# Side-chain swaps in a minibinder against a MaoC-like protein

The target is a putative MaoC-like protein from Roseobacteraceae: MNLSPGRYGYHDLASGDCLVTGARVISAELIDDFARVSGDTYEIHMSDAAAQAKGFERRVAHGLLVLAVIDGLKNNAPARFDALASLGWTWRFVAPVLVGDTISARFVIREKRLTANGKRGITKITAQAMNQHGAIVQEGENGLIFDL

The starting binder has 84 residues: SATPEELAAEREEFEVFLRVAEEERESAEEQLENLQALLAEAEASGGPPSEIELIRQMIANTEQQIREKRQAEALLREMIAENS

The predicted pose of the binder on its target:
């Protein structure tokens, strides 16, 4: 179920609950700025012609730029997981993101359990970043630790 | 109720999470140093305001990541001790 605005503790969450973000356009200026800052000026990021020579419709955004955008969208989402700590993300870049694409994300509670001593809760969470066509472009996994 | 073996297995799981958090914090600290150097260079050379602002945002984000990893490490150490 998509979560309404608010803060969600361990007992407020169920498997299948979903934090949904807003959206952001991956502009040419954003790609240019990231290329300069990161030093990654590989040709498919910088030129439509170079990207097209490699089989892409337009310039390709850096995977790490898209990931940073997803993190910002999560932090500004109207729903928030009221966790004590994050166990760490793993990420996979699934499909290219092109200049002008609009990115949004969903964060889904997959599993929840109490710790063995019963003092804390742990959730497993997956993330899906999607473009304007609903295609998944990045996927991630994390665990969150909650107070009870 | 949890058996001694279940508590020990969970403690080992938390120890793995702790090691990962420590490694990620150290990586973020290294990234922070690199970003701070990049900011100093951009400011000294009069780089575009949009690039300087992006670098500052990345520094702030990295500082927050470091704080979050430290918090996770502290909690995990507490949880490991509780399972002893």
């Amino acid at each position: 179920m998509n979560l309404s605005p608010g803060r969600y503790g361990y007992h407020d969450l169920a498997s299948g609950d979903c934090l949904v973000t807003g959206a952001r356009v991956i502009s040419a200026e954003l790609i240019d700025d990231f290329a300069r800052v990161s030093g990654d000026t590989y040709e498919i990021h910088m030129s439509d012609a170079a990207a097209q020579a490699k089989g892409f419709e337009r310039r390709v955004a850096h995977g790490l730029l898209v990931l940073a955008v997803i993190d910002g969208l999560k932090n500004n989402a109207p729903a928030r997981f009221d966790a004590l700590a994050s166990l760490g993300w793993t990420w996979r870049f699934v499909a290219p993101v092109l200049v002008g694409d609009t990115i949004s994300a969903r964060f889904v509670i997959r599993e929840k359990r109490l710790t063995a001593n019963g003092k804390r809760g742990i959730t497993k969470i997956t993330a899906q970043a999607m473009n304007q066509h609903g295609a998944i472009v990045q996927e991630g996994e994390n665990g969150l630790i909650f107070d009870l | 109720s949890a058996t001694p073996e279940e508590l020990a297995a969970e403690r080992e799981e938390f120890e793995v999470f702790l090691r990962v958090a420590e490694e990620e914090r150290e990586s973020a600290e290294e990234q922070l140093e690199n970003l701070q150097a990049l900011l100093a260079e951009a400011e000294a050379s009069g780089g575009p305001p949009s690039e300087i602002e992006l670098i500052r945002q990345m520094i702030a984000n990295t500082e927050q990541q470091i704080r979050e990893k430290r918090q996770a490490e502290a909690l995990l150490r507490e949880m490991i001790a509780e399972n002893s």

The site spans a target helix carrying Asp33, Phe34, Arg36 and Val37, strand residues including Arg113, Ile122 and Ile145, and loops bearing Leu87, Gly88 and Arg120. The binder meets it mainly through two helices.

All structures and binding outcomes here are computer predictions, not measurements. Each design makes swaps in the binder and is compared with the template, the best design so far.

## Glu51 to Asp and Leu75 to Met

Predicted affinity is lower, and the starting binder remains the template. Both swaps are in the second helix. Asp51 keeps the salt bridge to target Arg36, and Met75, like leucine, lies against target Leu84, Arg120 and Ile145. These unchanged contacts do not explain the loss.

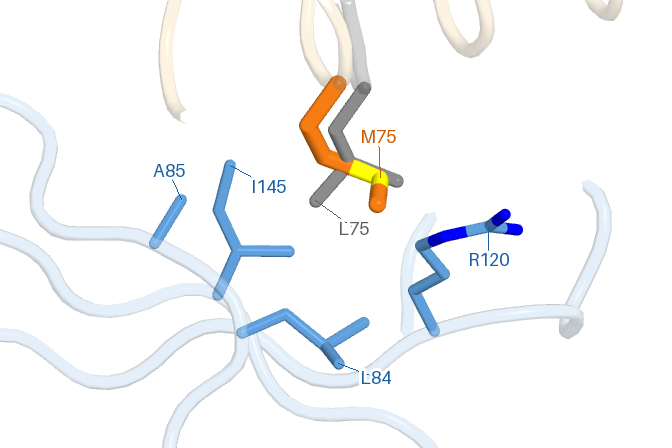
Leu75 to Met near target Leu84, Arg120 and Ile145, with the old side chain gray, the new one orange and target residues blue. Each close-up shows one of several predicted models, with close polar atoms joined by dashes; the text follows the consensus of the predictions, so the two can differ.

## Phe14 to Trp

This swap brings a predicted gain and enters the template. On the first helix, Phe14 rests against target Ile122. Tryptophan keeps that contact and reaches target Leu87, which binder Leu76 no longer touches. The larger ring probably covers this nonpolar patch more fully.

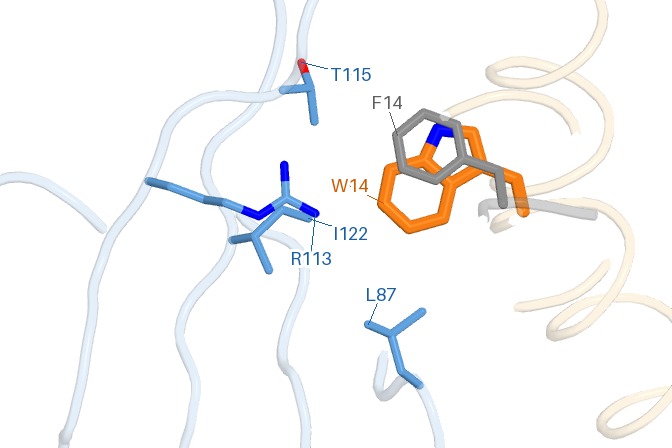
Phe14 to Trp beside target Leu87 and Ile122.

## Leu75 to Val and Ala81 to Glu

The predicted effect is positive, and both swaps carry forward. Valine keeps target Ile145 but trades Leu84 and Arg120 for Ala85, while binder Glu82 loses its hydrogen bond to target Asn117. Position 81 makes no lasting contact in either form. A compact side chain may sit better at 75, though neither swap is tested alone.

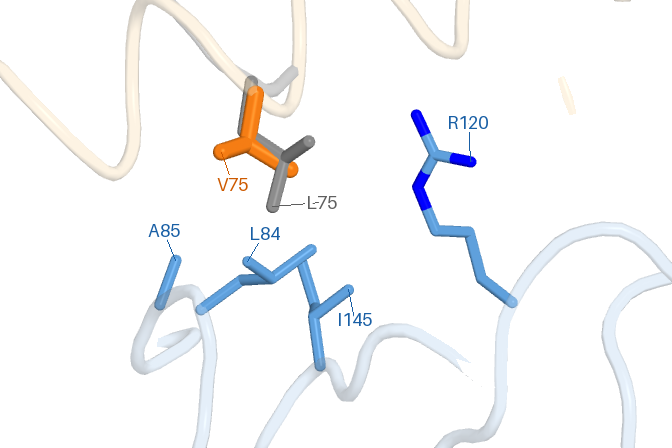
Leu75 to Val among target Leu84, Ala85, Arg120 and Ile145.

## Leu38 to Ala and Glu78 to Tyr

The pair gives a predicted loss and is dropped. Alanine gives up only a glancing contact with target Val37. Glu78, on the second helix, forms a salt bridge with target Arg120, which neutral tyrosine merely brushes. Losing that charge pair is the likelier cause.

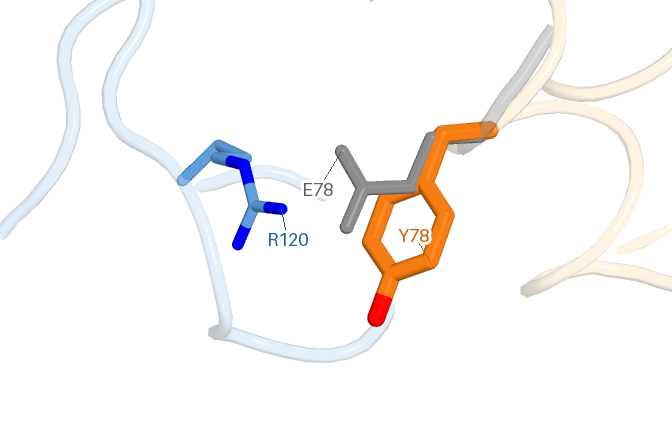
Glu78 to Tyr next to target Arg120.

## Leu38 to Ala and Asn61 to Gln

Predicted affinity is higher, and this design becomes the template. Ala38 again stays clear of the target. Asn61 has no regular partner, but glutamine, one methylene longer, hydrogen-bonds to the backbone of target Ala68. Binder Val75 also picks up target Leu84. Since Ala38 appears in both this design and the last, their opposite outcomes point to positions 61 and 78.

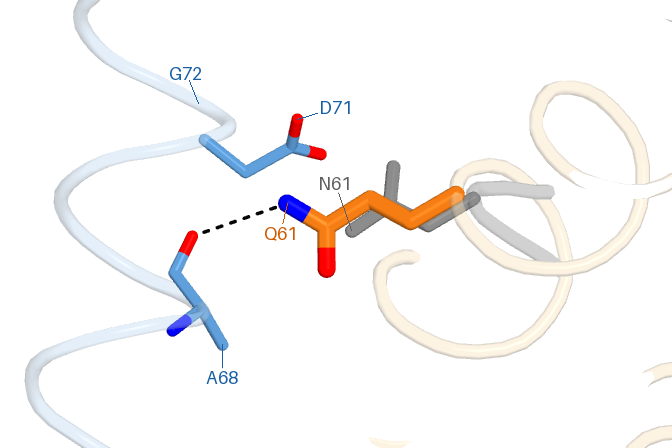
Asn61 to Gln near target Ala68, Asp71 and Gly72.

## Glu51 to Lys and Glu82 to Phe

There is a large predicted loss, so the template stands. The two glutamates form salt bridges with target Arg36 and Arg120, respectively. The variant cannot be placed reliably on the target, leaving its contacts unknown. Plausibly, lysine repels one arginine while phenylalanine leaves the other's charge less well balanced.

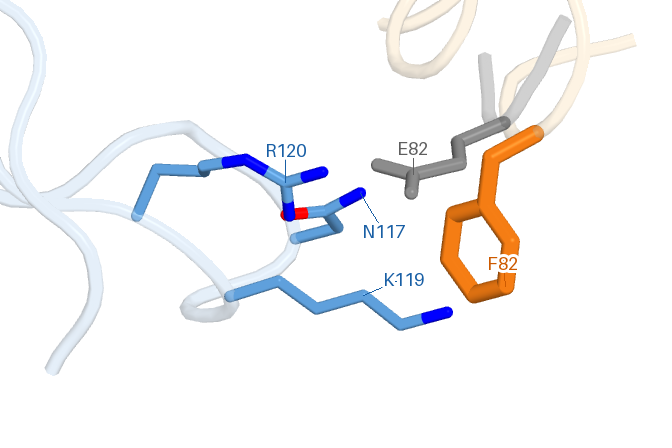
Glu82 to Phe, overlaid on the template's pose, near target Asn117, Lys119 and Arg120.

## Val20 to Lys and Asn34 to Phe

A predicted gain puts both swaps into the template. Neither original residue, both on the first helix, engages the target consistently. Lys20 hydrogen-bonds to the backbone of target Gly88, and Phe34 of the binder grazes target Val37. Binder Glu51 gains contact with target Asp33, while Met58 leaves target Val37. Lysine's long reach to an exposed loop may help, but its share is not isolated.

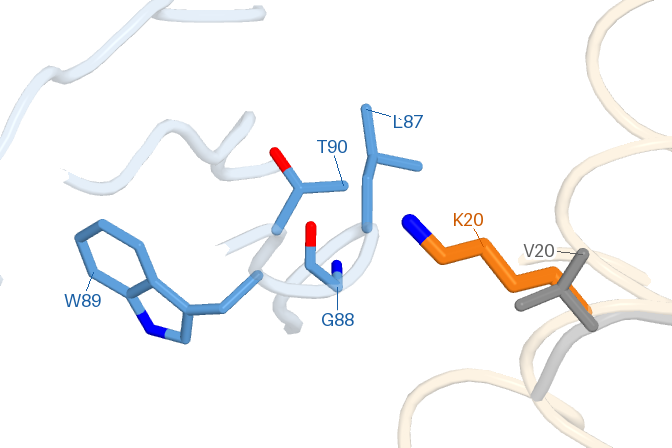
Val20 to Lys beside target Leu87, Gly88 and Trp89.

## Glu10 to Phe and Ile55 to Met

The predicted effect is negative, and neither swap is kept. Glu10, early in the first helix, forms a salt bridge with target Arg113, lies against Thr115 and Ala116, and hydrogen-bonds to the Ala116 backbone. Phenylalanine retains only packing against Ala116. Met55 touches target Val37 as isoleucine does. Other contacts come and go, but the missing polar bonds at 10 seem the main cost.

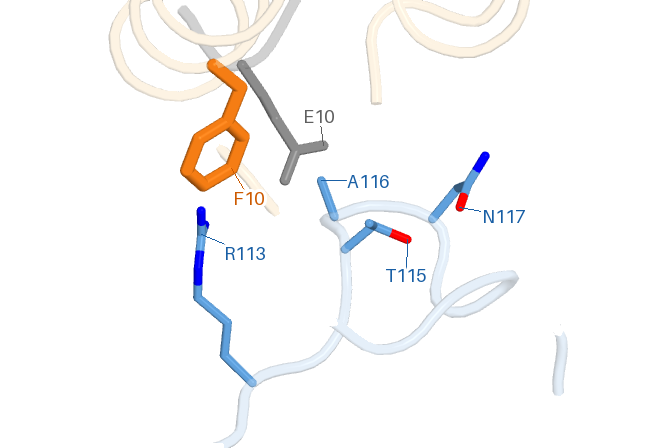
Glu10 to Phe near target Arg113, Thr115 and Ala116.

## Leu54 to Arg

Predicted affinity falls, and leucine stays. In the template, this second-helix residue nestles against target Leu30, Asp33 and Phe34. Arginine forms a salt bridge with Asp33 but abandons both hydrophobic partners, and binder Ser50 loses its hydrogen bond to Asp33. The new charge pair apparently cannot repay those losses.

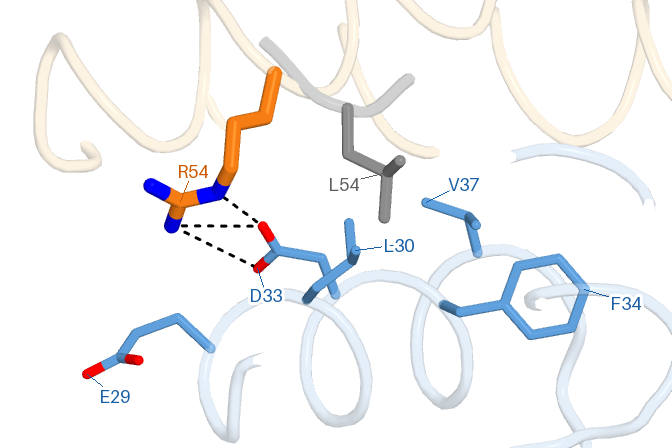
Leu54 to Arg among target Leu30, Asp33 and Phe34.

## Leu54 to Tyr

The result is a predicted loss, leaving the template unchanged. Tyrosine keeps all of leucine's partners and adds target Val37, although binder Met58 loses target Phe34. The contacts give no clear explanation; the bulky ring may fit less well and disturb neighboring packing.

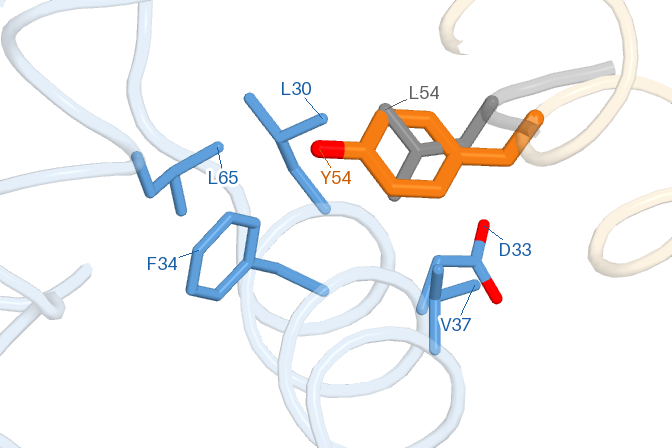
Leu54 to Tyr among target Leu30, Asp33, Phe34 and Val37.

## Trp14 to Asn and Met79 to Phe

Predicted affinity is far lower, and both swaps are discarded. Small, polar asparagine loses tryptophan's contact with target Ile122. Phe79, late in the second helix, touches target Thr115 instead of methionine's partners, Arg120 and Ile145. Nonpolar packing is lost at both positions, so either swap could be responsible.

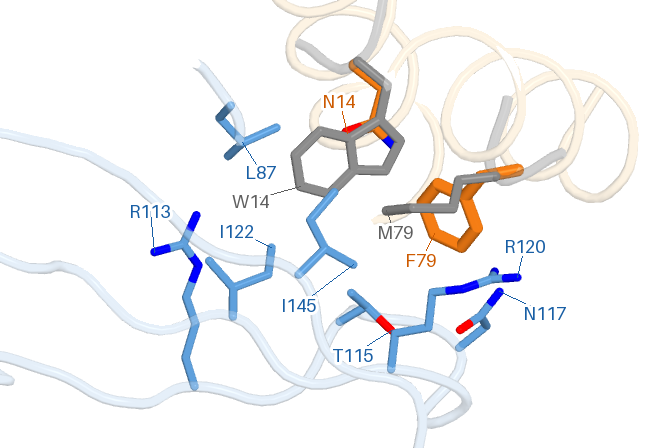
Trp14 to Asn and Met79 to Phe near target Thr115, Arg120, Ile122 and Ile145.

## Glu51 to His and Met58 to Leu

Predicted affinity is essentially unchanged, and the template is retained. Histidine loses the salt bridge to target Arg36 and the contacts with Asp33, but lies against Arg36 and Val37. Leu58 meets target Phe34 just as methionine does. The salt bridge at 51 thus appears replaceable, unless the second swap masks a cost.

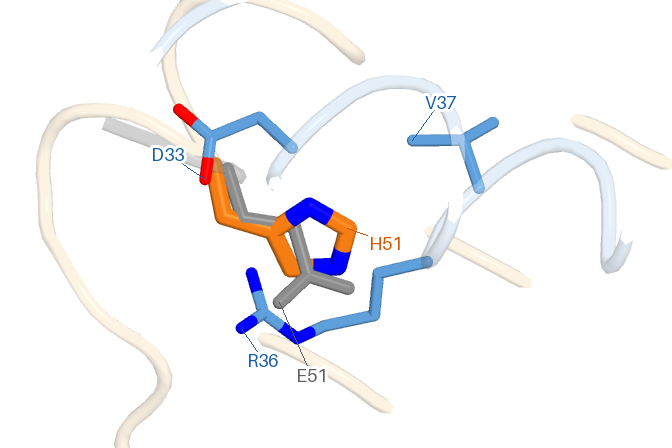
Glu51 to His beside target Asp33, Arg36 and Val37.

## Trp14 to Leu and Ser50 to Tyr

The predicted effect is strongly negative, and the template holds. Leucine, though hydrophobic, fails to keep contact with target Ile122, suggesting that position 14 needs size too. At the start of the second helix, Ser50 touches target Glu29 and hydrogen-bonds to Asp33; tyrosine only skims these and Arg36. Binder Leu54 also slips off target Leu30 and Phe34, so the damage may come from both regions.

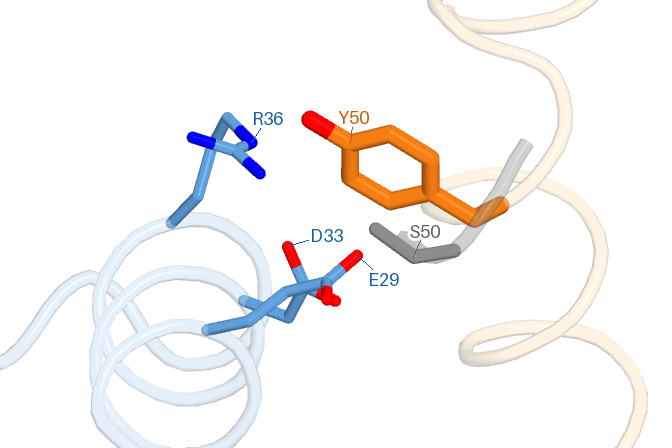
Ser50 to Tyr near target Glu29, Asp33 and Arg36.

## Lys20 to Leu and Leu54 to Ile

This pair brings a large predicted loss and is set aside. Leucine cannot replace lysine's hydrogen bond to the backbone of target Gly88. Ile54 keeps target Asp33 and Phe34 but misses Leu30, perhaps because it branches closer to the backbone. The two effects cannot be separated.

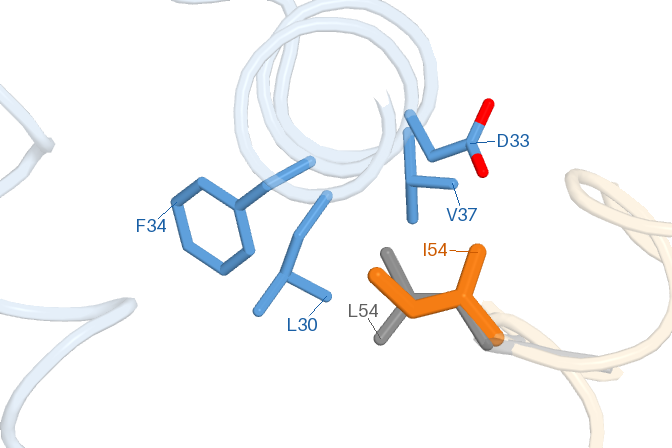
Leu54 to Ile among target Leu30, Asp33 and Phe34.

## Glu10 to Lys and Glu24 to Ile

Predicted affinity drops sharply, and neither swap carries forward. No dependable binding arrangement emerges for this variant. In the template, Glu24 only grazes target Gly88, whereas Glu10 pairs with target Arg113. Charge reversal at 10 is the likelier culprit, consistent with the loss when phenylalanine occupies that position.

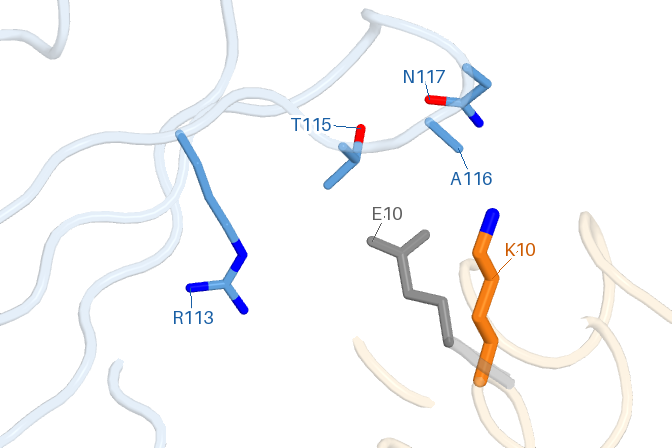
Glu10 to Lys near target Arg113, Thr115 and Ala116.

## Pro48 to Ala and Leu54 to His

Predicted affinity is lower, so the template stays. Alanine removes a faint contact between the binder's connecting loop and target Arg36. His54 hydrogen-bonds to target Asp33 but loses Leu30 and Phe34. As with arginine, a polar bond seems a poor exchange for leucine's fit.

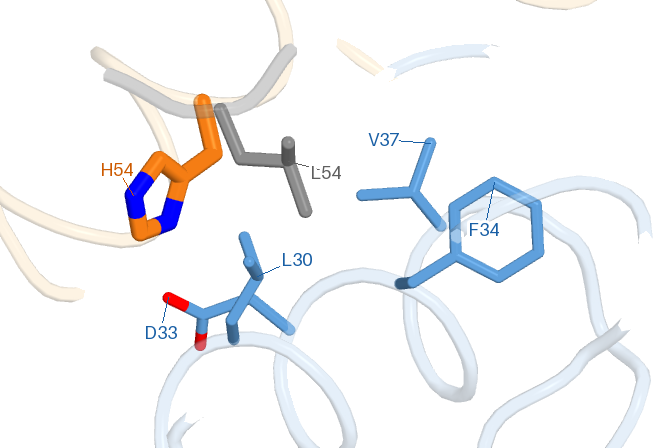
Leu54 to His among target Leu30, Asp33 and Phe34.

## The final design

The best design combines Phe14 to Trp, Val20 to Lys, Asn34 to Phe, Leu38 to Ala, Asn61 to Gln, Leu75 to Val and Ala81 to Glu. Its predicted affinity is far higher than the starting binder's, and its interface is modelled with confidence.

Its sequence is: SATPEELAAEREEWEVFLRKAEEERESAEEQLEFLQAALAEAEASGGPPSEIELIRQMIAQTEQQIREKRQAEAVLREMIEENS

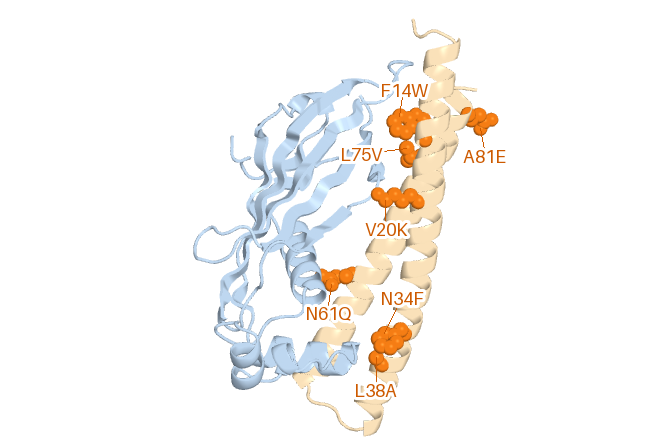
The final complex, with the target pale blue, the binder pale orange and side chains that differ from the start as orange spheres.

## What this target wants

The predictions favor well-fitted nonpolar side chains: a large aromatic at binder position 14 against target Ile122, and leucine at 54 against target Leu30 and Phe34. These preferences have support from single swaps. Paired swaps suggest compact Val75 and flexible Met79 beside target Ile145.

Around this packing, the predictions favor glutamate at 10 facing target Arg113, and at 78 and 82 facing target Arg120. Long hydrogen-bond donors, Lys20 and Gln61, reach the target backbone at Gly88 and Ala68, while small Ser50 bonds to target Asp33. Position 51 appears to tolerate histidine as well as glutamate.

The predictions disfavor lysine opposite the target's arginines, aromatic rings replacing the glutamates at 10, 78 or 82, smaller side chains at 14, and polar, bulkier or differently branched residues at 54, even when these add a contact.